The target was the stress responsive A/B barrel domain from Bauldia.

Target sequence: MHTHTVFFWLKDDVDESGSEAFWKGLDLLTREPHVRDRRIGKPAATSRDVVDSTYACAIVLRFDDLSDHDAYQVSDEHQAFLDACLGMISRVQVYDVAETD

Starting antibody Fv: VH: EVQLVESGGGLVQPGGSLRLSCAASGFNISYSSIHWVRQAPGKGLEWVASINPFVGITSYADSVKGRFTISADTSKNTAYLQMNSLRAEDTAVYYCARSRGDGIVGAGGIAYWGQGTLVTVSS VL: DIQMTQSPSSLSASVGDRVTITCRASQSIGNYLAWYQQKPGKAPKLLIYSASYLQSGVPSRFSGSRSGTDFTLTISSLQPEDFATYYCQQYDGSRGTATFGQGTKVEIK

All structures and binding outcomes here came from computation, and none was measured.

The first variant combined H:Y31→H and H:G101→L (H: and L: mark the binder's heavy and light chains, target residues have no prefix, and each chain is numbered sequentially). The tyrosine in CDR-H1 lay against D76, E77 and A80, while the glycine in CDR-H3 only grazed Q79. With these mutations, engagement was predicted to be severely impaired, so the starting design remained the template. The histidine no longer reached E77, and the leucine gained nothing. H:F54 also lost E77, and hydrogen bonds from H:V55 to K24 and H:S99 to D83 disappeared. The smaller ring may have loosened the fit, though either mutation could have been responsible.

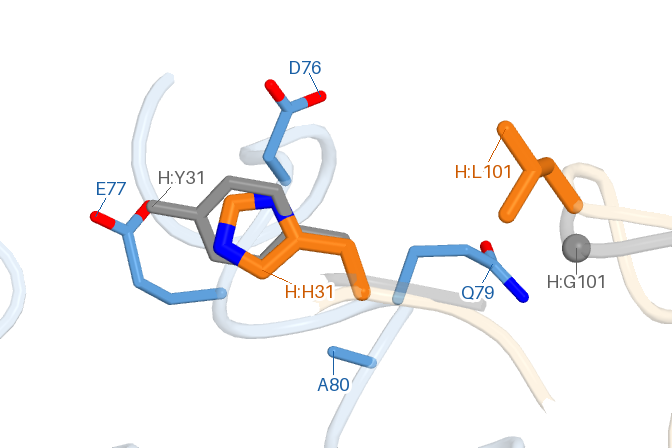
H:Y31→H and H:G101→L near D76, E77, Q79 and A80, with old side chains in gray, new ones in orange and target residues in blue. These views use one predicted model apiece and draw its polar contacts as dashes; the text counts only contacts that most of the models share.

Next, H:D102→Q replaced a CDR-H3 aspartate that brushed Q79. The computed effect on binding was strongly unfavorable, and the mutation was dropped. The binder could not be placed reliably on the target. The aspartate's faint contact did not explain so large a loss.

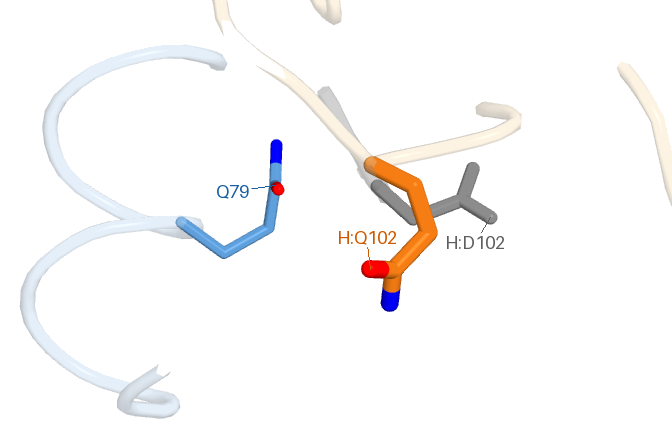
H:D102→Q beside Q79.

H:V105→E changed a CDR-H3 valine with no lasting target contact, and came with L:Y91→A in CDR-L3, where the tyrosine skimmed D83. With both in place, the target was expected to be engaged far less well than by the template. No dependable binding arrangement emerged. Perhaps the old residues supported the loops, or the added negative charge was unwelcome near an acidic surface.

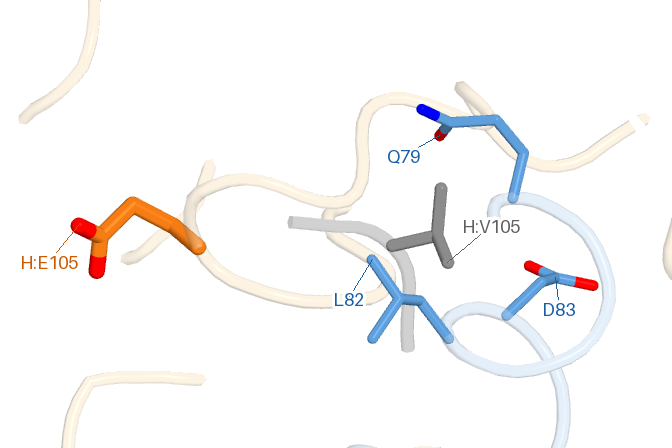
H:V105→E, laid onto the template's pose, with Q79, L82 and D83.

L:Y32→D and L:S94→Y altered a CDR-L1 tyrosine resting on G87 and a CDR-L3 serine that touched and hydrogen-bonded to D13. A binder carrying them was predicted to bind more weakly, and neither was kept. The new tyrosine reached V14, G18, G87 and M88 and hydrogen-bonded to D15, but the aspartate made no stable contact. The serine's bond to D13 was gone, as were the links from H:F54 to E77 and H:V55 to K24. These losses apparently outweighed the wider packing.

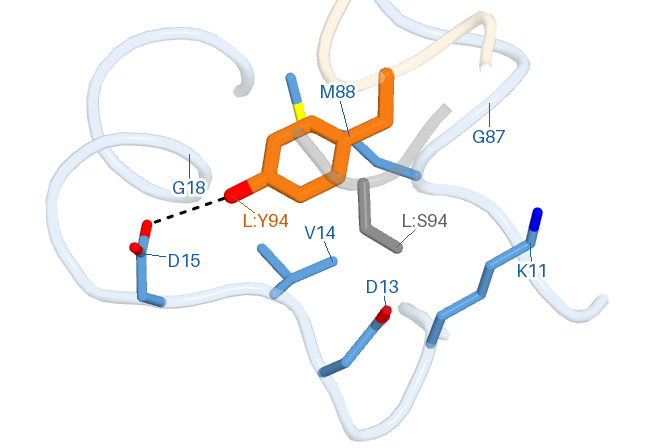
L:S94→Y among D13, V14, D15, G18, G87 and M88.

H:S32→V changed a CDR-H1 serine at the edge of D83. The prediction showed essentially no effect on binding, and the template kept its serine. Valine made the same marginal contact, suggesting that its extra hydrophobic surface had little to rest against.

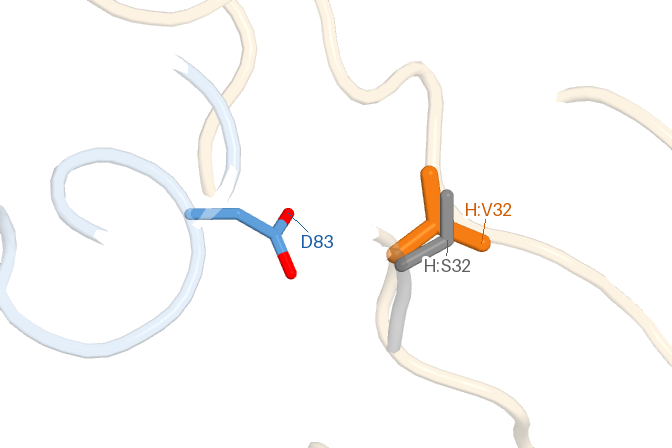
H:S32→V next to D83.

H:G101→R and H:D102→Q changed adjacent CDR-H3 residues, each in only light contact with Q79. This variant engaged the target better in the model and became the template. The arginine formed a salt bridge with D76, hydrogen-bonded to the V74 backbone and lay along Q79. The glutamine packed against Q79, L82 and D83, with its backbone bonded to Q79. Elsewhere, H:V55 gained packing against K24 and H:S99 lost its bond to D83. Since H:D102→Q alone had fared so poorly, the arginine made the difference in that background, plausibly by tethering the loop to the acidic helix.

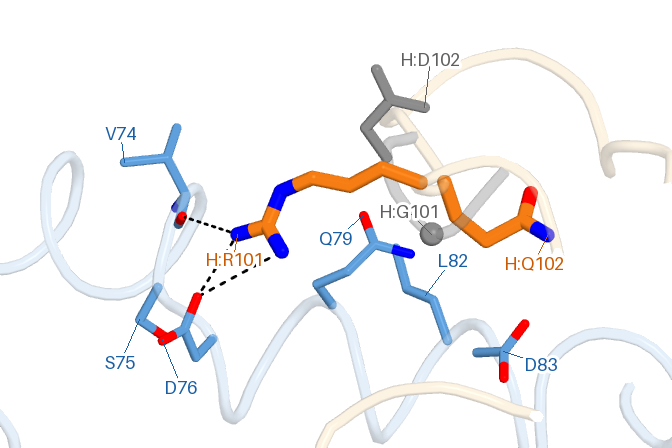
H:G101→R and H:D102→Q with V74, D76, Q79, L82 and D83.

H:Y31→H then returned alongside L:R95→N. The tyrosine still covered D76, E77 and A80, and the CDR-L3 arginine leaned on D13 and bonded to its backbone. Taking on this pair was expected to impair engagement greatly, so the template stood. With no trustworthy bound structure, new contacts could not be read. Shortening contact residues in both chains may have weakened separate parts of the interface at once.

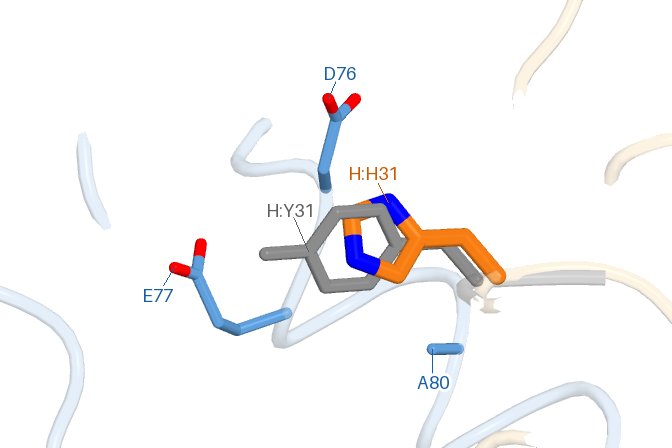
H:Y31→H facing D76, E77 and A80.

H:S99→R replaced a CDR-H3 serine that by now hardly reached D83. The computed effect was favorable, and the mutation entered the template. The arginine made a salt bridge with D83 and a hydrogen bond to its backbone, so both length and positive charge probably helped. Other contacts shifted too: H:V55 traded K24 for A21, L:R95 gained a salt bridge with D13, and H:R101 lost its bridge with D76.

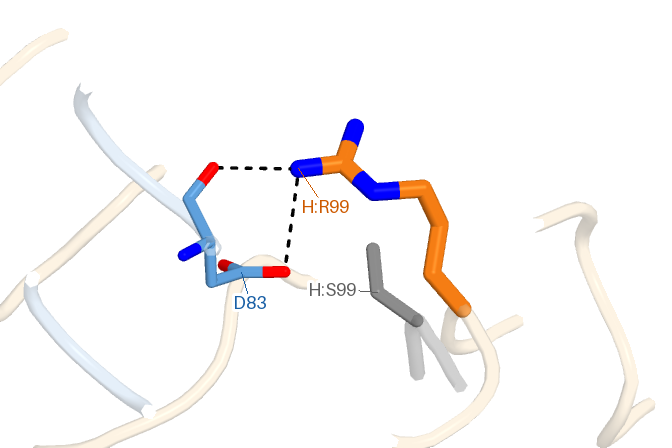
H:S99→R beside D83.

The next pair was H:Q102→R and L:G93→M. The glutamine contacted Q79, L82 and D83, while the CDR-L3 glycine sat at the fringe of G87 and M88. With these in place, predicted engagement fell far below the template's. The arginine kept the backbone bond to Q79 but packed only against L82. The methionine met G87 as L:Y32 lost it, H:R99 lost its bond to the D83 backbone, and H:V55 left A21. A further arginine near H:R99 and H:R101 may have strained the loop, or the methionine may have displaced L:Y32.

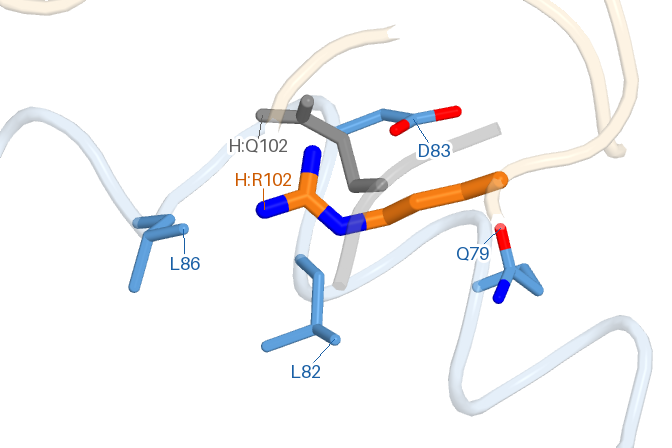
H:Q102→R with Q79, L82, D83 and L86.

H:R99→S and H:Q102→Y replaced the arginine paired with D83 and the glutamine lying across Q79, L82 and D83. Binding was predicted to suffer, and the pair was set aside. The serine scarcely reached D83, while the tyrosine kept the backbone bond to Q79 and packed against L82, D83 and L86. H:V55 swapped A21 for its bond to K24, and H:R101 regained the D76 salt bridge. Losing the charge pair with D83 seemed the likelier cost, though this variant alone could not show that.

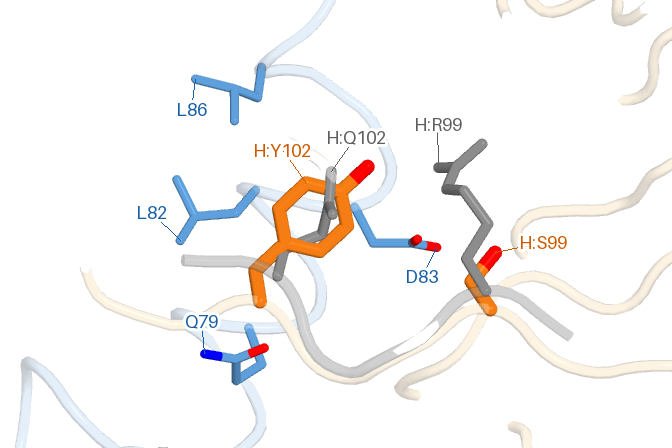
H:R99→S and H:Q102→Y near Q79, L82, D83 and L86.

In CDR-H2, H:V55→Y and H:G56→A changed a valine touching A21 and A84 and a glycine just within reach of K24. The modelled effect was highly unfavorable, and both were discarded. The tyrosine kept A84 and exchanged A21 for K24, G25 and L28. The alanine had no persistent contact, and H:F54 lost F81. The larger ring may have shifted its neighbor, or the turn may have needed glycine's backbone freedom.

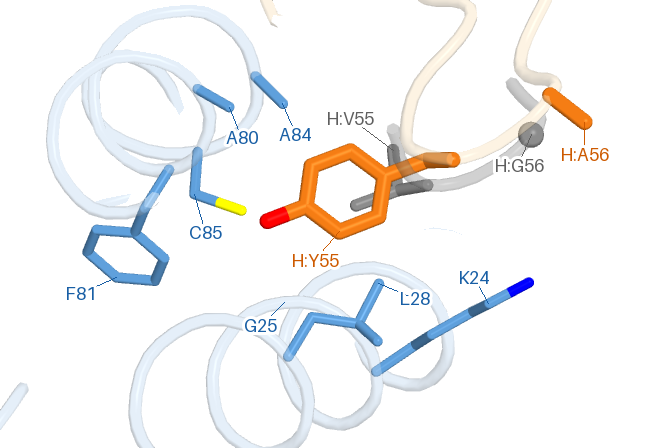
H:V55→Y and H:G56→A with K24, G25, L28, F81 and A84.

H:Q102→Y was then tried alone, again replacing the glutamine against Q79, L82 and D83. The variant was predicted to engage the target about as well as the template, which stayed unchanged. The tyrosine retained the backbone bond to Q79 and covered L82, D83 and L86, and H:R101 recovered its D76 salt bridge. Because tyrosine was tolerated here, the earlier loss with H:R99→S and H:Q102→Y pointed to the removal of H:R99.

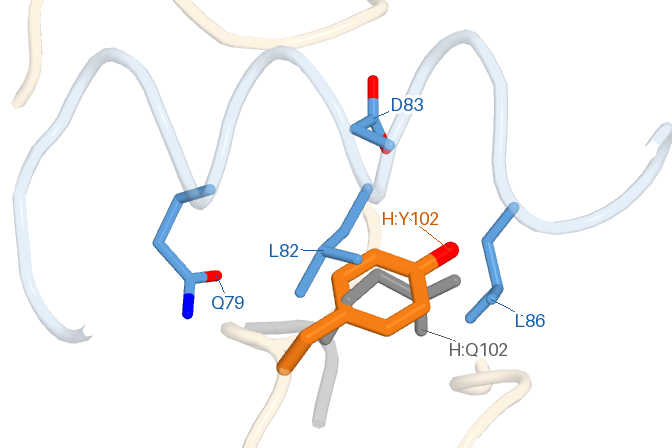
H:Q102→Y alongside Q79, L82, D83 and L86.

H:N52→W came with H:A107→P. The CDR-H2 asparagine hydrogen-bonded to D83 and touched A84, whereas the CDR-H3 alanine had no consistent partner. These mutations were expected to enhance engagement, and both were carried forward. The tryptophan lay over D83 and A84 and bonded to the D83 backbone, and the proline reached G87, although H:F54 lost F81 and H:V55 lost A21. An indole offers a broad surface while still donating a hydrogen bond, and proline can stiffen a loop, so either could have contributed.

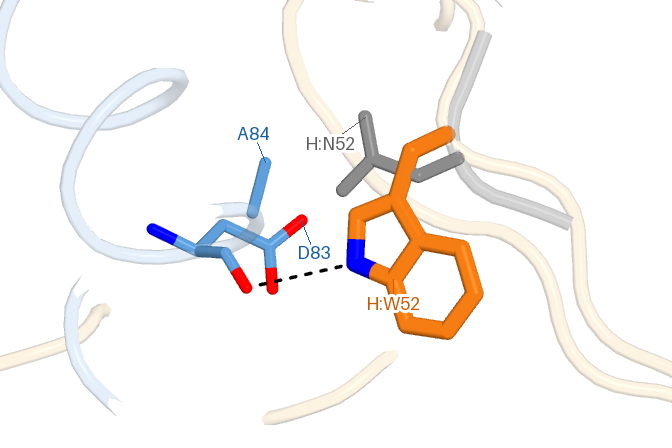
H:N52→W at D83 and A84.

H:S30→L in CDR-H1 and L:G96→F in CDR-L3 both replaced residues without a regular target contact. With them in place, modelled binding surpassed the template's, and this variant took over. The leucine still had no stable partner, but the phenylalanine settled against M88. H:V55 regained A21, H:P107 reached L86, and L:R95 exchanged its D13 salt bridge for a bond to that residue's backbone. Aromatic rings pack well against methionine, making L:F96 the more plausible contributor, though it was not tested alone.

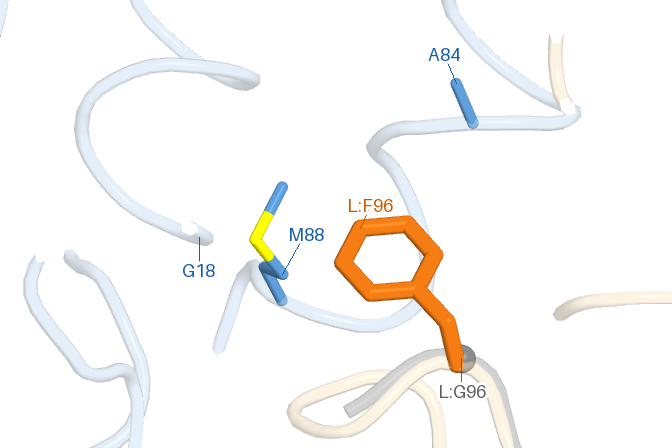
L:G96→F with G18, A84 and M88.

H:W52→Q replaced the tryptophan that covered D83 and A84 and bonded to the D83 backbone. Its predicted effect was unfavorable, so tryptophan stayed. Glutamine bonded to D83 and touched A84, much like the original asparagine. The H:V55 bond to K24 and the L:R95 salt bridge with D13 returned, but L:Y32 lost a hydrogen bond to K11 and L:F96 lost M88. The large ring therefore seemed to matter, perhaps also for how the light chain sat.

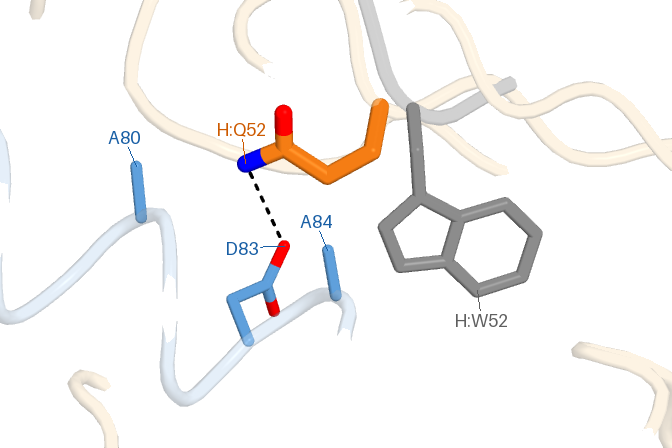
H:W52→Q near A80, D83 and A84.

H:R101→Y and H:P107→L changed the arginine that bonded to the V74 backbone and lay along Q79, and the proline resting on L86 and G87. Engagement was predicted to be roughly preserved, and the template was retained. The tyrosine packed against Q79 and L82, the leucine met D83 and L86, and H:F54 regained F81. Meanwhile, H:R99 lost its bond to the D83 backbone, and H:Q102 lost its Q79 bond and L82 contact. New hydrophobic packing may have balanced the missing hydrogen bonds.

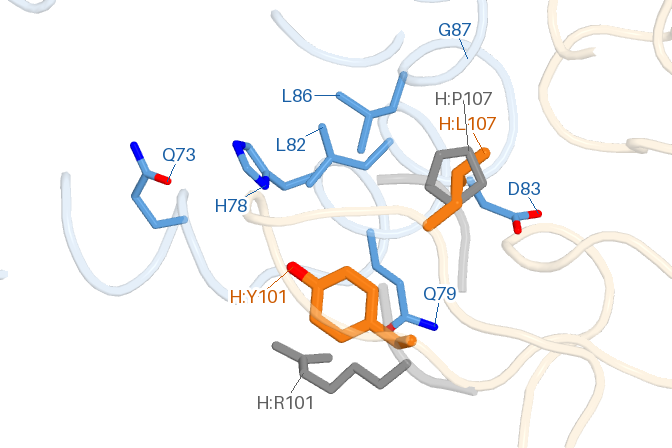
H:R101→Y and H:P107→L along Q79, L82, D83, L86 and G87.

H:S33→I was combined with L:S94→T. The CDR-H1 serine hydrogen-bonded to D83 through its side chain and backbone, and the light-chain serine bonded to D13 while touching D13 and V14. The calculated effect on binding was sharply unfavorable, and neither was adopted. The model found no convincing placement for the binder. Isoleucine lacks a hydroxyl and could have crowded D83, but the threonine's extra methyl may also have interfered.

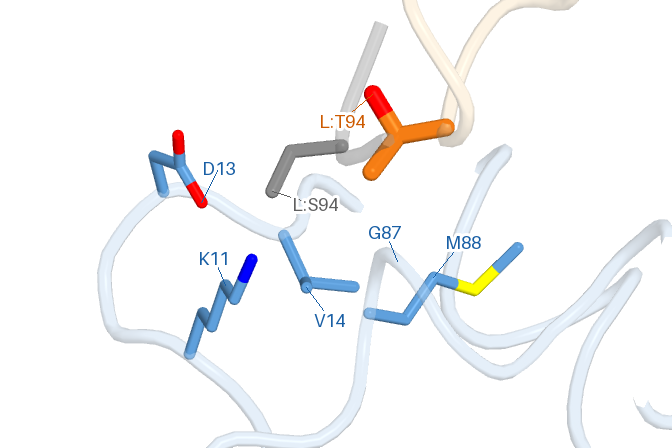
L:S94→T among K11, D13, V14, G87 and M88.

H:S33→N and L:R95→D changed the same D83-bound serine and the arginine bonded to the D13 backbone. With this pair, the target was expected to be engaged far worse than by the template. The bound structure was again too uncertain to interpret. An aspartate near D13, where L:D92 already sat, could have been repelled, and asparagine may have been too large for the serine's place.

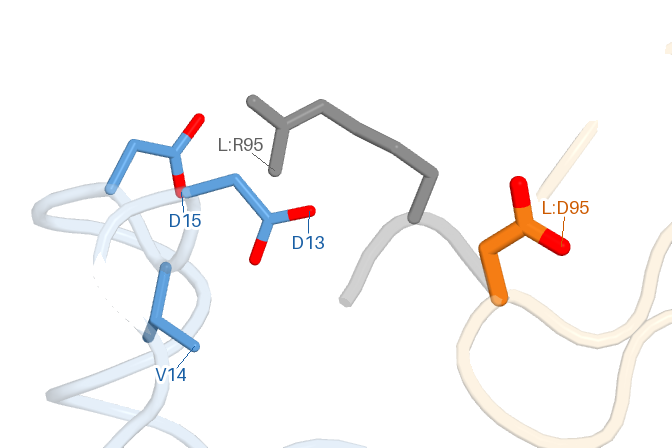
L:R95→D near D13, V14 and D15.

The best design overall carried H:S30→L, H:N52→W, H:S99→R, H:G101→R, H:D102→Q, H:A107→P and L:G96→F. It was predicted to bind far better than the starting design, with a confidently modelled interface.

Final sequence: VH: EVQLVESGGGLVQPGGSLRLSCAASGFNILYSSIHWVRQAPGKGLEWVASIWPFVGITSYADSVKGRFTISADTSKNTAYLQMNSLRAEDTAVYYCARRRRQGIVGPGGIAYWGQGTLVTVSS VL: DIQMTQSPSSLSASVGDRVTITCRASQSIGNYLAWYQQKPGKAPKLLIYSASYLQSGVPSRFSGSRSGTDFTLTISSLQPEDFATYYCQQYDGSRFTATFGQGTKVEIK

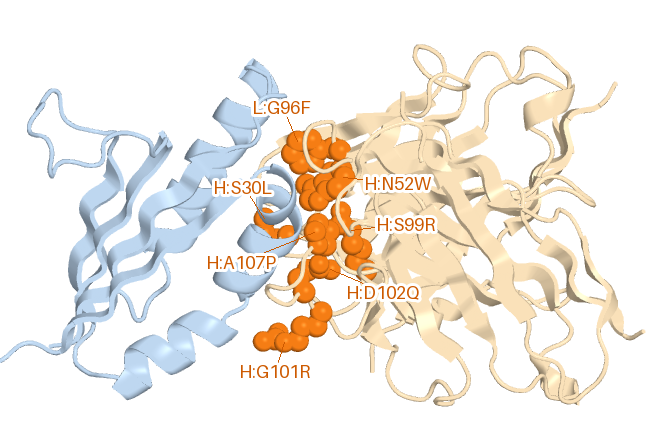
The whole final complex, with the target in pale blue, the binder in pale orange and side chains that differ from the start as orange spheres.

The predictions favored a binder built around D83, with a small hydrogen-bonding serine at H:33, an arginine at H:99 to pair with the charge, and a tryptophan at H:52 over D83 and A84. The arginine and tryptophan had the clearest support, since replacing either weakened predicted binding. Around them, aromatic H:Y31 and H:F54 covered D76, E77, A80 and L28, while aliphatic H:V55 and H:I57 met A21. CDR-H3 allowed some latitude: glutamine or tyrosine served at H:102 with H:R101 present, and tyrosine at H:101 with leucine at H:107 roughly matched arginine with proline. On the light chain, the favored design placed aromatics at L:32 and L:96 against G87 and M88, and the hydrogen-bond donors L:S94 and L:R95 at D13.

The predictions argued against H:D102→Q while H:101 was still glycine. On the less certain evidence of paired mutations, they also disfavored new acidic residues around this acidic site, histidine at H:31, larger side chains at H:33 or at H:55 and H:56, and arginine at H:102 together with methionine at L:93.